# Refining a Helical Minibinder for an Escherichia Winged Helix-Turn-Helix Domain

The starting design was a 76-residue minibinder that lay with helices 1 and 4 against its target, a winged helix-turn-helix domain-containing protein from Escherichia. Nothing here was measured: every structure and outcome was computed.

Target sequence: MEKADSLNEIRVDTLKNLIIVKGEPNLLSKNECLLIKYFYERQGVIISRDELIQQCWPGRVVSPTSLPVAIKHIRDILKKAGHNDAIKTHKGEGYSLLPNILEIDFIDTHTESKSGDLKKNRKK

Starting binder sequence: MTPENDDGEDDEELERIIRRLLRELEEFAKRGNNEGLRRIYEEAERLLQRDAVKNNQDYSDQLLDLLDVIEAAIAA

Folding the sequences together gives this model.
């Protein structure tokens, strides 16, 4: 109805490790970018802690707080977008991203073919 | 109950407590200190009974998360 749709737009730039909420960039770690992406691809699925660590901290030494700290940071950012309860803790099972809560545009290197960005008028 | 503090100071206190619990979890887990882990588990359980936590799904979820992480650390 109104132009409020732009206020709910979320963009994740995986090259620059940024999540842009209401036009404001927020810095993420590489692991946090992987987390958001993994959750988004599996909306509505309960994902175990072990699976999240395995997928989002590949080849890293992982402390017991690495995952919950990353989840907390992502939750805090999503609250800025108006999504206070998007990521749910399922005691004894893991976490899920509620389906159809978020609409995220991912910006990564594979789509950064520079199409049309340097169409400069270098007319002679 | 005091109407003097309506400013959400509970939120700042809860943020500090949760950060401390995360720090203690990491230290106790590194040492294999299950007694310490059980102590912070019980503290998280008590926090979950506070009205400020019950009325804030974000803090409830963070504390449930701590319970899961602590249980896994003790089981290891």
């Amino acid at each position: 109805m109104e132009k409020a749709d732009s206020l709910n737009e979320i963009r994740v730039d995986t090259l620059k490790n940024l999540i842009i909420v209401k036009g404001e960039p927020n810095l993420l770690s590489k692991n946090e970018c992987l987390l958001i992406k993994y959750f988004y691809e599996r909306q509505g699925v309960i994902i175990s802690r072990d699976e999240l660590i395995q997928q989002c901290w590949p080849g890293r030494v992982v402390s017991p707080t690495s995952l919950p700290v990353a989840i907390k940071h992502i939750r805090d950012i999503l609250k800025k977008a108006g999504h206070n309860d998007a990521i749910k803790t399922h005691k004894g099972e893991g976490y899920s991203l509620l389906p159809n809560i978020l609409e995220i545009d991912f910006i990564d290197t594979h789509t950064e073919s520079k199409s049309g960005d340097l169409k400069k008028n270098r007319k002679k | 109950m005091t109407p003097e503090n309506d400013d959400g100071e509970d939120d700042e206190e809860l943020e500090r407590i949760i950060r401390r619990l995360l720090r203690e979890l990491e230290e106790f887990a590194k040492r294999g200190n299950n007694e310490g882990l059980r102590r912070i588990y019980e503290e998280a359980e008590r926090l979950l009974q506070r009205d400020a936590v019950k009325n804030n799904q974000d803090y409830s979820d963070q504390l449930l998360d701590l319970l899961d992480v602590i249980e896994a650390a003790i089981a290891a």

Binder helix 1 rested on the target helix carrying Thr65, Pro68, Val69 and Lys72. Helix 4 presented acidic side chains to the target's Arg49, Arg75, Lys79 and Lys91, and hydrogen-bonded to its strand residues Thr89 and Tyr95. Each design below introduced binder mutations into the best design so far, called the parent sequence, and was compared with it.

## Design 1: Q62N

Binder Gln62, in helix 4, packed against and hydrogen-bonded to target Lys72. The Q62N variant showed much better predicted binding and became the parent sequence.

Asn62 still touched Lys72 but now hydrogen-bonded to target Arg75. Binder Asp65 gained a salt bridge to Arg75 and a hydrogen bond to target Thr89. The shorter amide probably let this polar network settle, outweighing a lost contact between binder Leu22 and target Thr65.

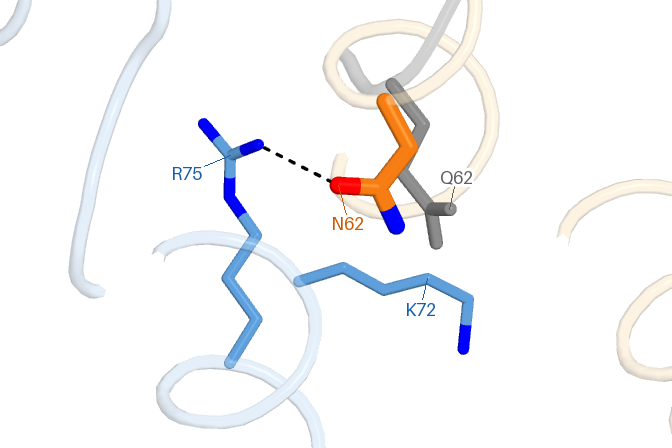
Q62N beside target Lys72 and Arg75, with the old side chain gray, the new one orange and target residues blue. Dashes in these pictures mark polar contacts in a single prediction; some don't hold up in repeat predictions, and the text doesn't count them.

## Design 2: L25I

Binder Leu25, in helix 1, packed against target Thr65. In the parent sequence, L25I appeared inconsequential for predicted binding and was not kept.

Ile25 made the same contact, and binder Leu22 touched Thr65 again. Either hydrophobic isomer evidently covered this spot adequately.

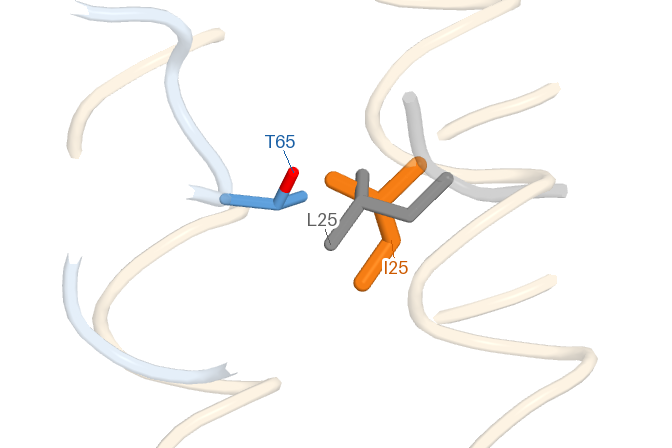
L25I beside target Thr65.

## Design 3: L22I+E71Q

Binder Leu22, in helix 1, lay against target Pro68 and Val69, while binder Glu71, in helix 4, formed a salt bridge with target Lys91. There was reason to expect much weaker binding from L22I+E71Q, which was discarded.

Ile22 exchanged Pro68 for target Thr65, the neutral Gln71 only grazed Lys91, and binder Asp68 lost its salt bridge to target Arg49. Altered packing, lost charge pairing or both could have been responsible.

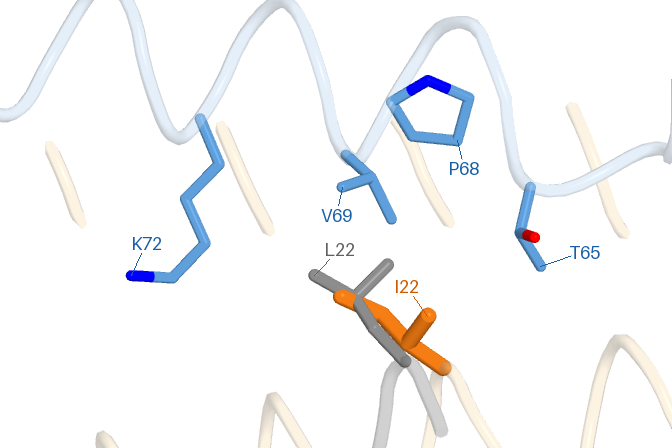
L22I among target Thr65, Pro68, Val69 and Lys72.

## Design 4: L22V

Here binder Leu22, resting on target Pro68 and Val69, was changed alone. The L22V variant showed far poorer predicted binding and was dropped.

Val22 scarcely reached target Thr65 and Val69. Valine is shorter than leucine and branches nearer the backbone, so it probably left this nonpolar patch poorly covered.

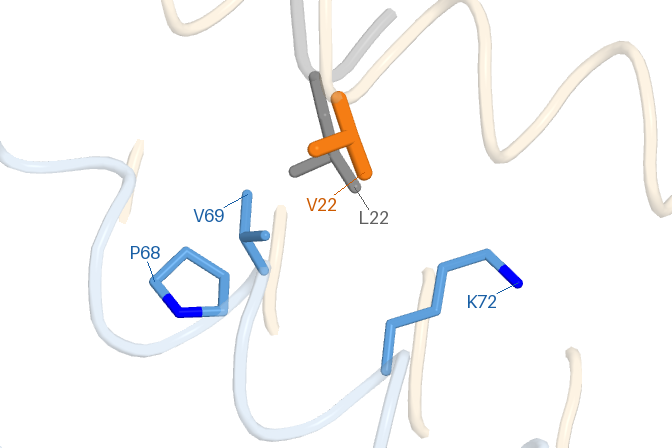
L22V near target Pro68, Val69 and Lys72.

## Design 5: E26Q+D61R+D65E

Binder Glu26, in helix 1, hydrogen-bonded to target Thr65. In helix 4, Asp61 and Asp65 both paired with target Arg75 and bonded to target Thr89, with Asp65 also reaching target Tyr95. E26Q+D61R+D65E appeared highly unfavorable to predicted binding, and the parent sequence stood.

No reliable bound arrangement emerged. Arginine at 61 could have repelled Arg75, and a longer acid at 65 could have strained the network, but the effects were inseparable.

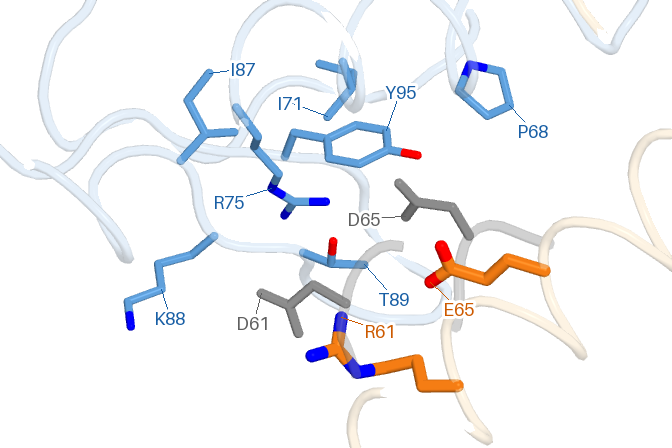
D61R and D65E near target Arg75, Thr89 and Tyr95.

## Design 6: E26N+K30M+N55A

Binder Glu26 hydrogen-bonded to target Thr65, whereas Lys30 in helix 1 and Asn55 in helix 3 had no lasting target contact. E26N+K30M+N55A was expected to strengthen binding, and all three mutations entered the parent sequence.

Asn26 hydrogen-bonded to both Ser63 and Thr65 of the target. Met30 and binder Ala29 now packed against target Pro64, while Ala55 made no steady contact. A short amide suits small hydroxyl groups and methionine suits a proline ring, so helix 1 plausibly gained a longer hold, although no mutation could be credited individually.

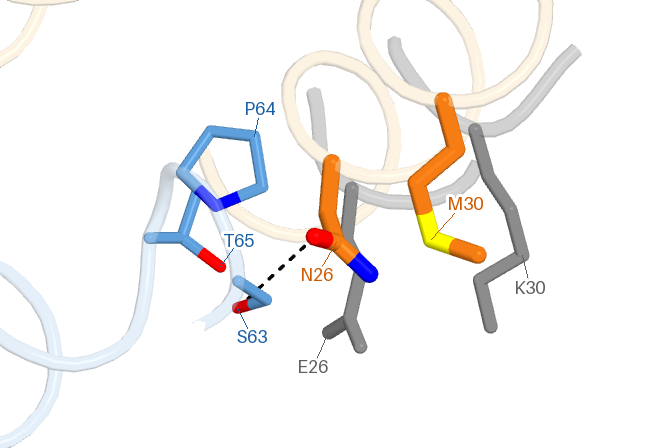
E26N and K30M beside target Ser63, Pro64 and Thr65.

## Design 7: N26F+A29E+D68M

Binder Asn26 bonded to target Ser63 and Thr65, and Ala29 touched target Pro64. Binder Asp68, in helix 4, paired with target Arg49 and Lys91 and bonded to the target's Gly92 backbone. The N26F+A29E+D68M variant showed much poorer predicted binding and was set aside.

Phe26 and Glu29 still touched Thr65 and Pro64 respectively, and Met68 lay against target Thr89 and Lys91. However, the polar bonds at 26 and 68 disappeared, as did binder Glu71's salt bridge. Packing apparently could not replace them.

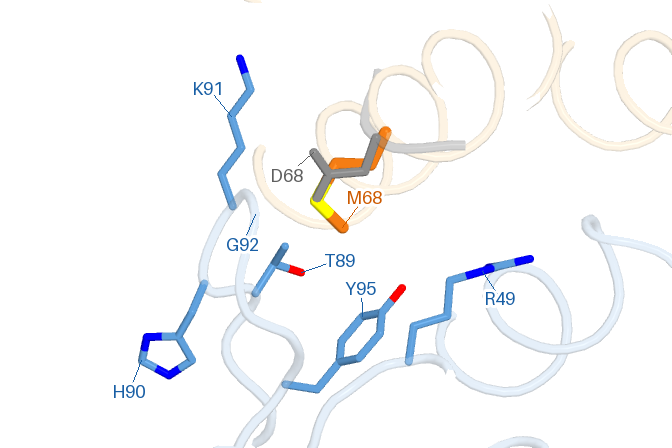
D68M near target Arg49, Thr89, Lys91 and Gly92.

## Design 8: E15Y+I18E+L64H

In binder helix 1, Glu15 formed a salt bridge with target Lys72, close to the like-charged target Asp76, and Ile18 packed on Lys72. Binder Leu64, in helix 4, lay against target Lys91. In the parent sequence, E15Y+I18E+L64H seemed strongly unfavorable to modelled binding and was not retained.

Glu18 took over the salt bridge, while Tyr15 made only glancing contact. Neither His64 nor binder Leu67 stayed against Lys91. Lysine has a nonpolar stem as well as a charged tip, and uncovering that stem may have contributed.

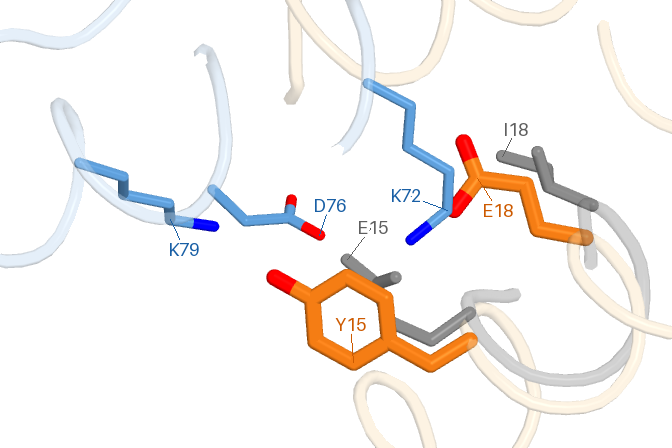
E15Y and I18E near target Lys72, Asp76 and Lys79.

## Design 9: D65T

Binder Asp65 paired with target Arg49 and Arg75 and hydrogen-bonded to target Thr89 and Tyr95. There was reason to expect that D65T made binding far weaker, so it was discarded.

The binder no longer had a dependable predicted placement. Threonine can hydrogen-bond but carries no charge, suggesting that this site between arginines needed the carboxylate.

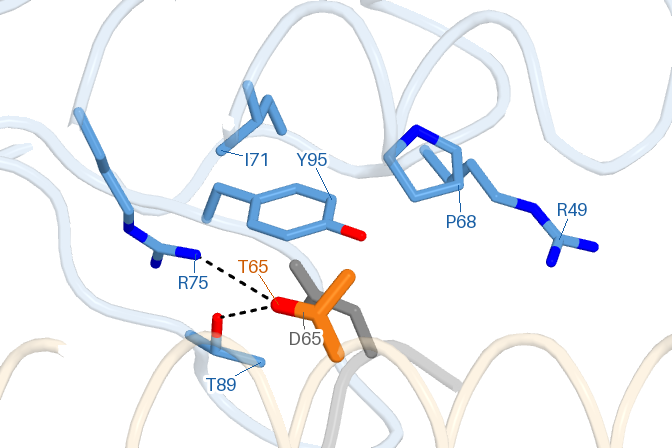
D65T among target Arg49, Arg75, Thr89 and Tyr95.

## Design 10: R16A+D61Y

Binder Arg16, in helix 1, had no steady target contact. Binder Asp61 paired with target Arg75 and made backbone hydrogen bonds with target Thr89. The R16A+D61Y variant showed poorer predicted binding and was dropped.

Ala16 stayed clear of the target. Tyr61 spread over target Arg75, Ile87, Lys88 and Thr89 and kept a backbone bond, but Arg75 lost its salt bridges to both binder positions 61 and 58. The broader packing probably failed to repay that loss.

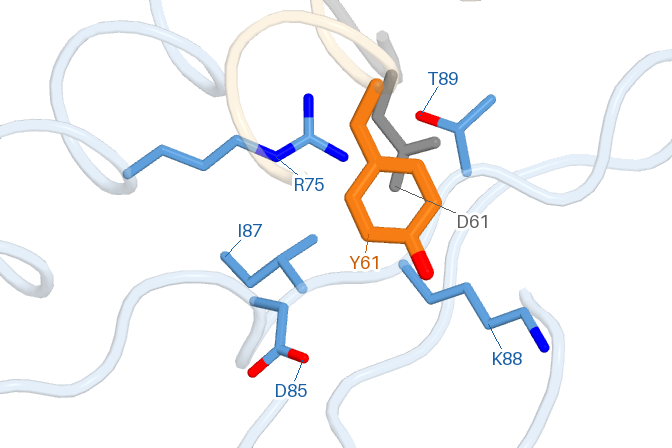
D61Y beside target Arg75, Ile87, Lys88 and Thr89.

## Design 11: N56D+D61Y

Binder Asn56, in the loop before helix 4, grazed target Lys79, and Asp61 again began against target Arg75 and Thr89. N56D+D61Y seemed unfavorable to predicted binding, leaving the parent sequence unchanged.

Asp56 gained a salt bridge to Lys79, but Tyr61 behaved as before. In both designs, binder Asp58 lost its bonds to target Arg75 and Asp85, and binder Asn26 its bond to target Thr65. The repetition implicated D61Y.

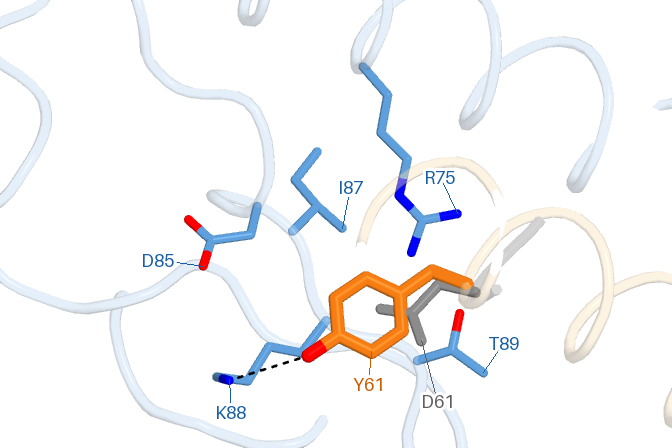
D61Y near target Arg75, Asp85 and Thr89.

## Design 12: E15D+A29L+Q57L

Binder Glu15 paired with target Lys72, Ala29 touched target Pro64, and Gln57, in helix 4, rested on target Asp85. E15D+A29L+Q57L was expected to leave binding about the same and was not carried forward.

Asp15 preserved the salt bridge, and both leucines kept the old contacts, with Leu57 adding a backbone hydrogen bond to Asp85. These positions seemed tolerant, although opposing effects could have cancelled.

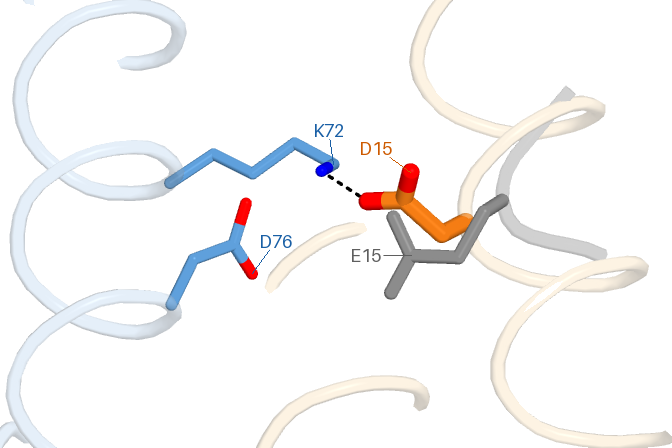
E15D beside target Lys72 and Asp76.

## Design 13: Q57L+E71Y

Binder Gln57 touched target Asp85, and binder Glu71 paired with target Lys91. The Q57L+E71Y variant showed far poorer computed binding and was set aside.

Leu57 still touched Asp85, but Tyr71 found no steady partner. Binder Leu67 left Lys91, and binder Asp58 lost its salt bridge to target Arg75. Since Q57L had been tolerated in Design 12, removing the acid at 71 was the likelier cause.

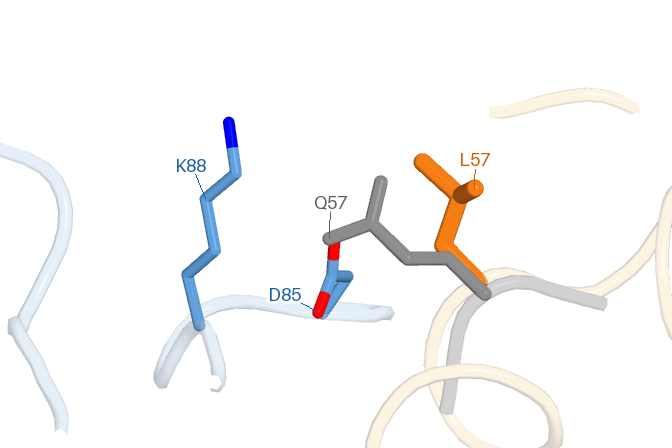
Q57L near target Asp85 and Lys88.

## Design 14: R19Y+L22W+D61W

Binder Arg19, in helix 1, brushed target Lys72. Leu22 covered target Pro68 and Val69, and Asp61 engaged target Arg75 and Thr89. In the parent sequence, R19Y+L22W+D61W appeared highly unfavorable to predicted binding and was discarded.

No trustworthy complex was obtained. The bulky rings may have crowded the interface while removing an acid beside Arg75, but individual effects remained unknown.

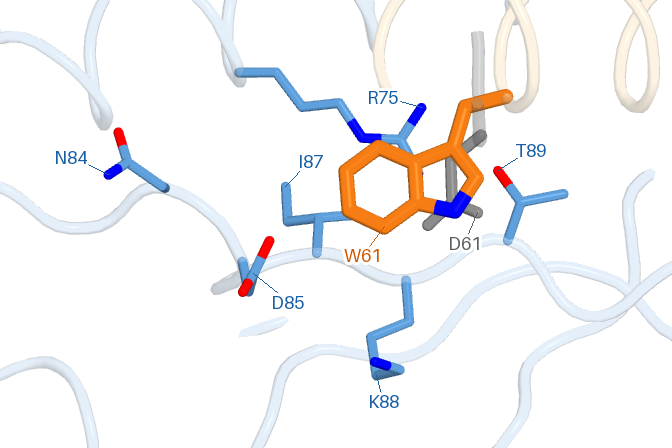
D61W near target Arg75, Ile87, Lys88 and Thr89.

## Design 15: L22F+N26D

Binder Leu22 packed on target Pro68 and Val69, and binder Asn26 bonded to target Ser63 and Thr65. There was reason to expect much weaker binding from L22F+N26D, which was not kept.

Phe22 retained its partners and reached target Lys72, while Asp26 bonded only to Thr65. These modest contact changes did not explain so large a decline.

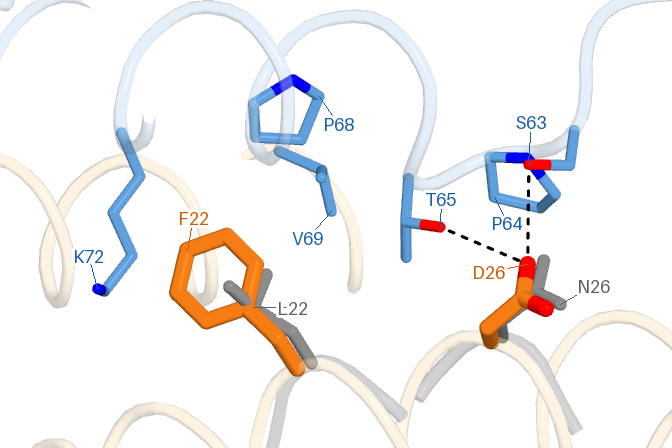
L22F and N26D near target Ser63, Thr65, Pro68, Val69 and Lys72.

## Design 16: I18E+D58N+V69Q

Binder Ile18 touched target Lys72. In binder helix 4, Asp58 paired with target Arg75 and made backbone bonds with target Asp85, while Val69 packed on target Pro64 and Pro68. The I18E+D58N+V69Q variant showed much poorer predicted binding and was dropped.

Glu18 touched Lys72 without forming a salt bridge. Asn58 bonded to target Asn84 but lost the charge pairing with Arg75, and Gln69 left Pro64. Losing an acid and making two nonpolar contacts polar could each have contributed.

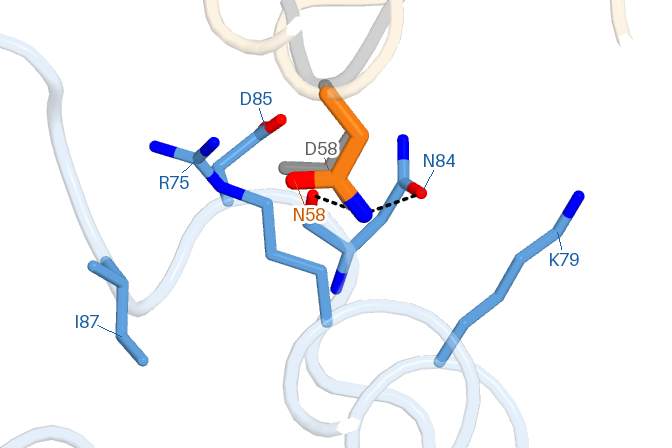
D58N near target Arg75, Asn84 and Asp85.

## Design 17: E15Q+N62W

Binder Glu15 paired with target Lys72, while binder Asn62 touched that lysine and bonded to target Arg75. E15Q+N62W seemed strongly unfavorable to modelled binding, and the parent sequence remained.

The binder's placement became uncertain. Tryptophan was plausibly too large where asparagine had outperformed glutamine, though neutralizing position 15 may also have mattered.

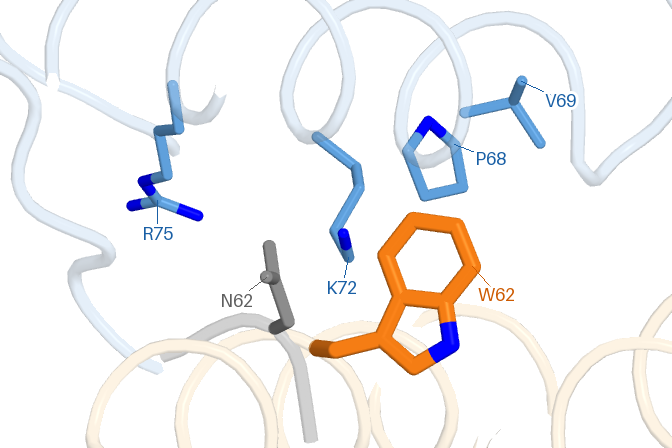
N62W among target Pro68, Val69, Lys72 and Arg75.

## Design 18: E15D+I18L

Binder Glu15 and Ile18 both met target Lys72, through a salt bridge and packing respectively. E15D+I18L was expected to strengthen binding, and both mutations joined the parent sequence.

Asp15 and Leu18 kept the same interactions, with Asp15 still near target Asp76, so the contacts did not explain the gain. Design 12 had included E15D without benefit, hinting at a role for Leu18, but neither mutation was tested alone.

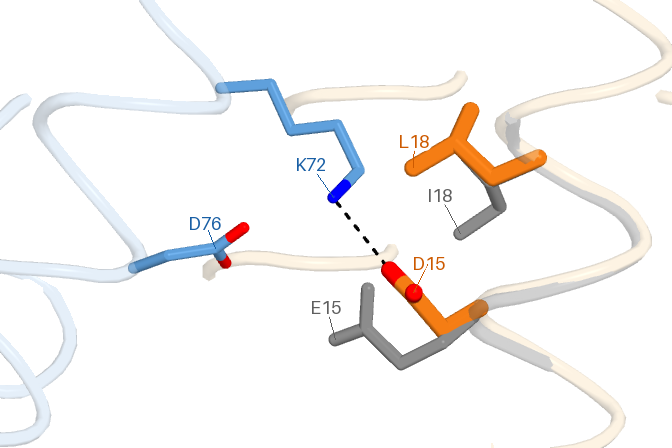
E15D and I18L beside target Lys72 and Asp76.

## The resulting binder

Design 18 was the best overall, carrying E15D+I18L+E26N+K30M+N55A+Q62N. Its interface was modelled with confidence, and its predicted binding was far better than that of the starting design.

Final binder sequence: MTPENDDGEDDEELDRILRRLLRELNEFAMRGNNEGLRRIYEEAERLLQRDAVKANQDYSDNLLDLLDVIEAAIAA

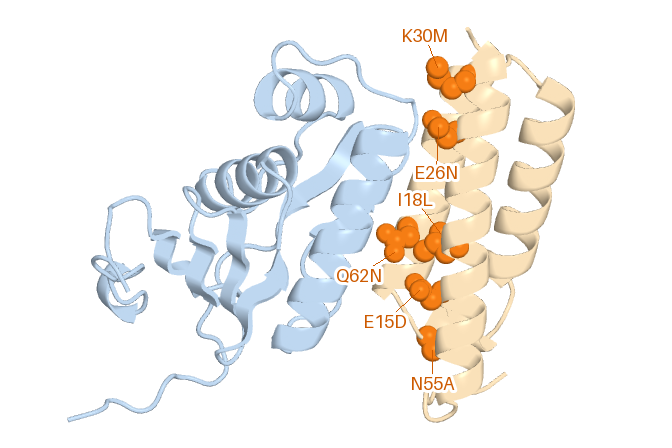
The final complex, with the target pale blue, the binder pale orange and side chains that differ from the start as orange spheres.

## What the target asked of a binder

The predictions favored short polar side chains on binder helix 4: Asp58, Asp61, Asn62 and Asp65 around target Arg75, with Asp61 and Asp65 also bonding to target Thr89. Single mutations gave the clearest support to asparagine at 62 and aspartate at 65. Target Lys91 was best served by binder Asp68 and Glu71 for its charge, and Leu64 and Leu67 for packing.

On binder helix 1, the predictions favored an acid at 15 and leucine at 18 against target Lys72, leucine at 22 against target Val69, and leucine or isoleucine at 25 against target Thr65. The best design also placed Asn26 by target Ser63 and Thr65, and binder Met30 and Val69 against target Pro64.

The changes to avoid were removing the interface acids of helix 4, replacing binder Leu22, and introducing aromatic rings at polar binder positions such as 26, 61, 62 and 71. Most of this evidence came from combined mutations, but every design making such a change was predicted to bind more weakly.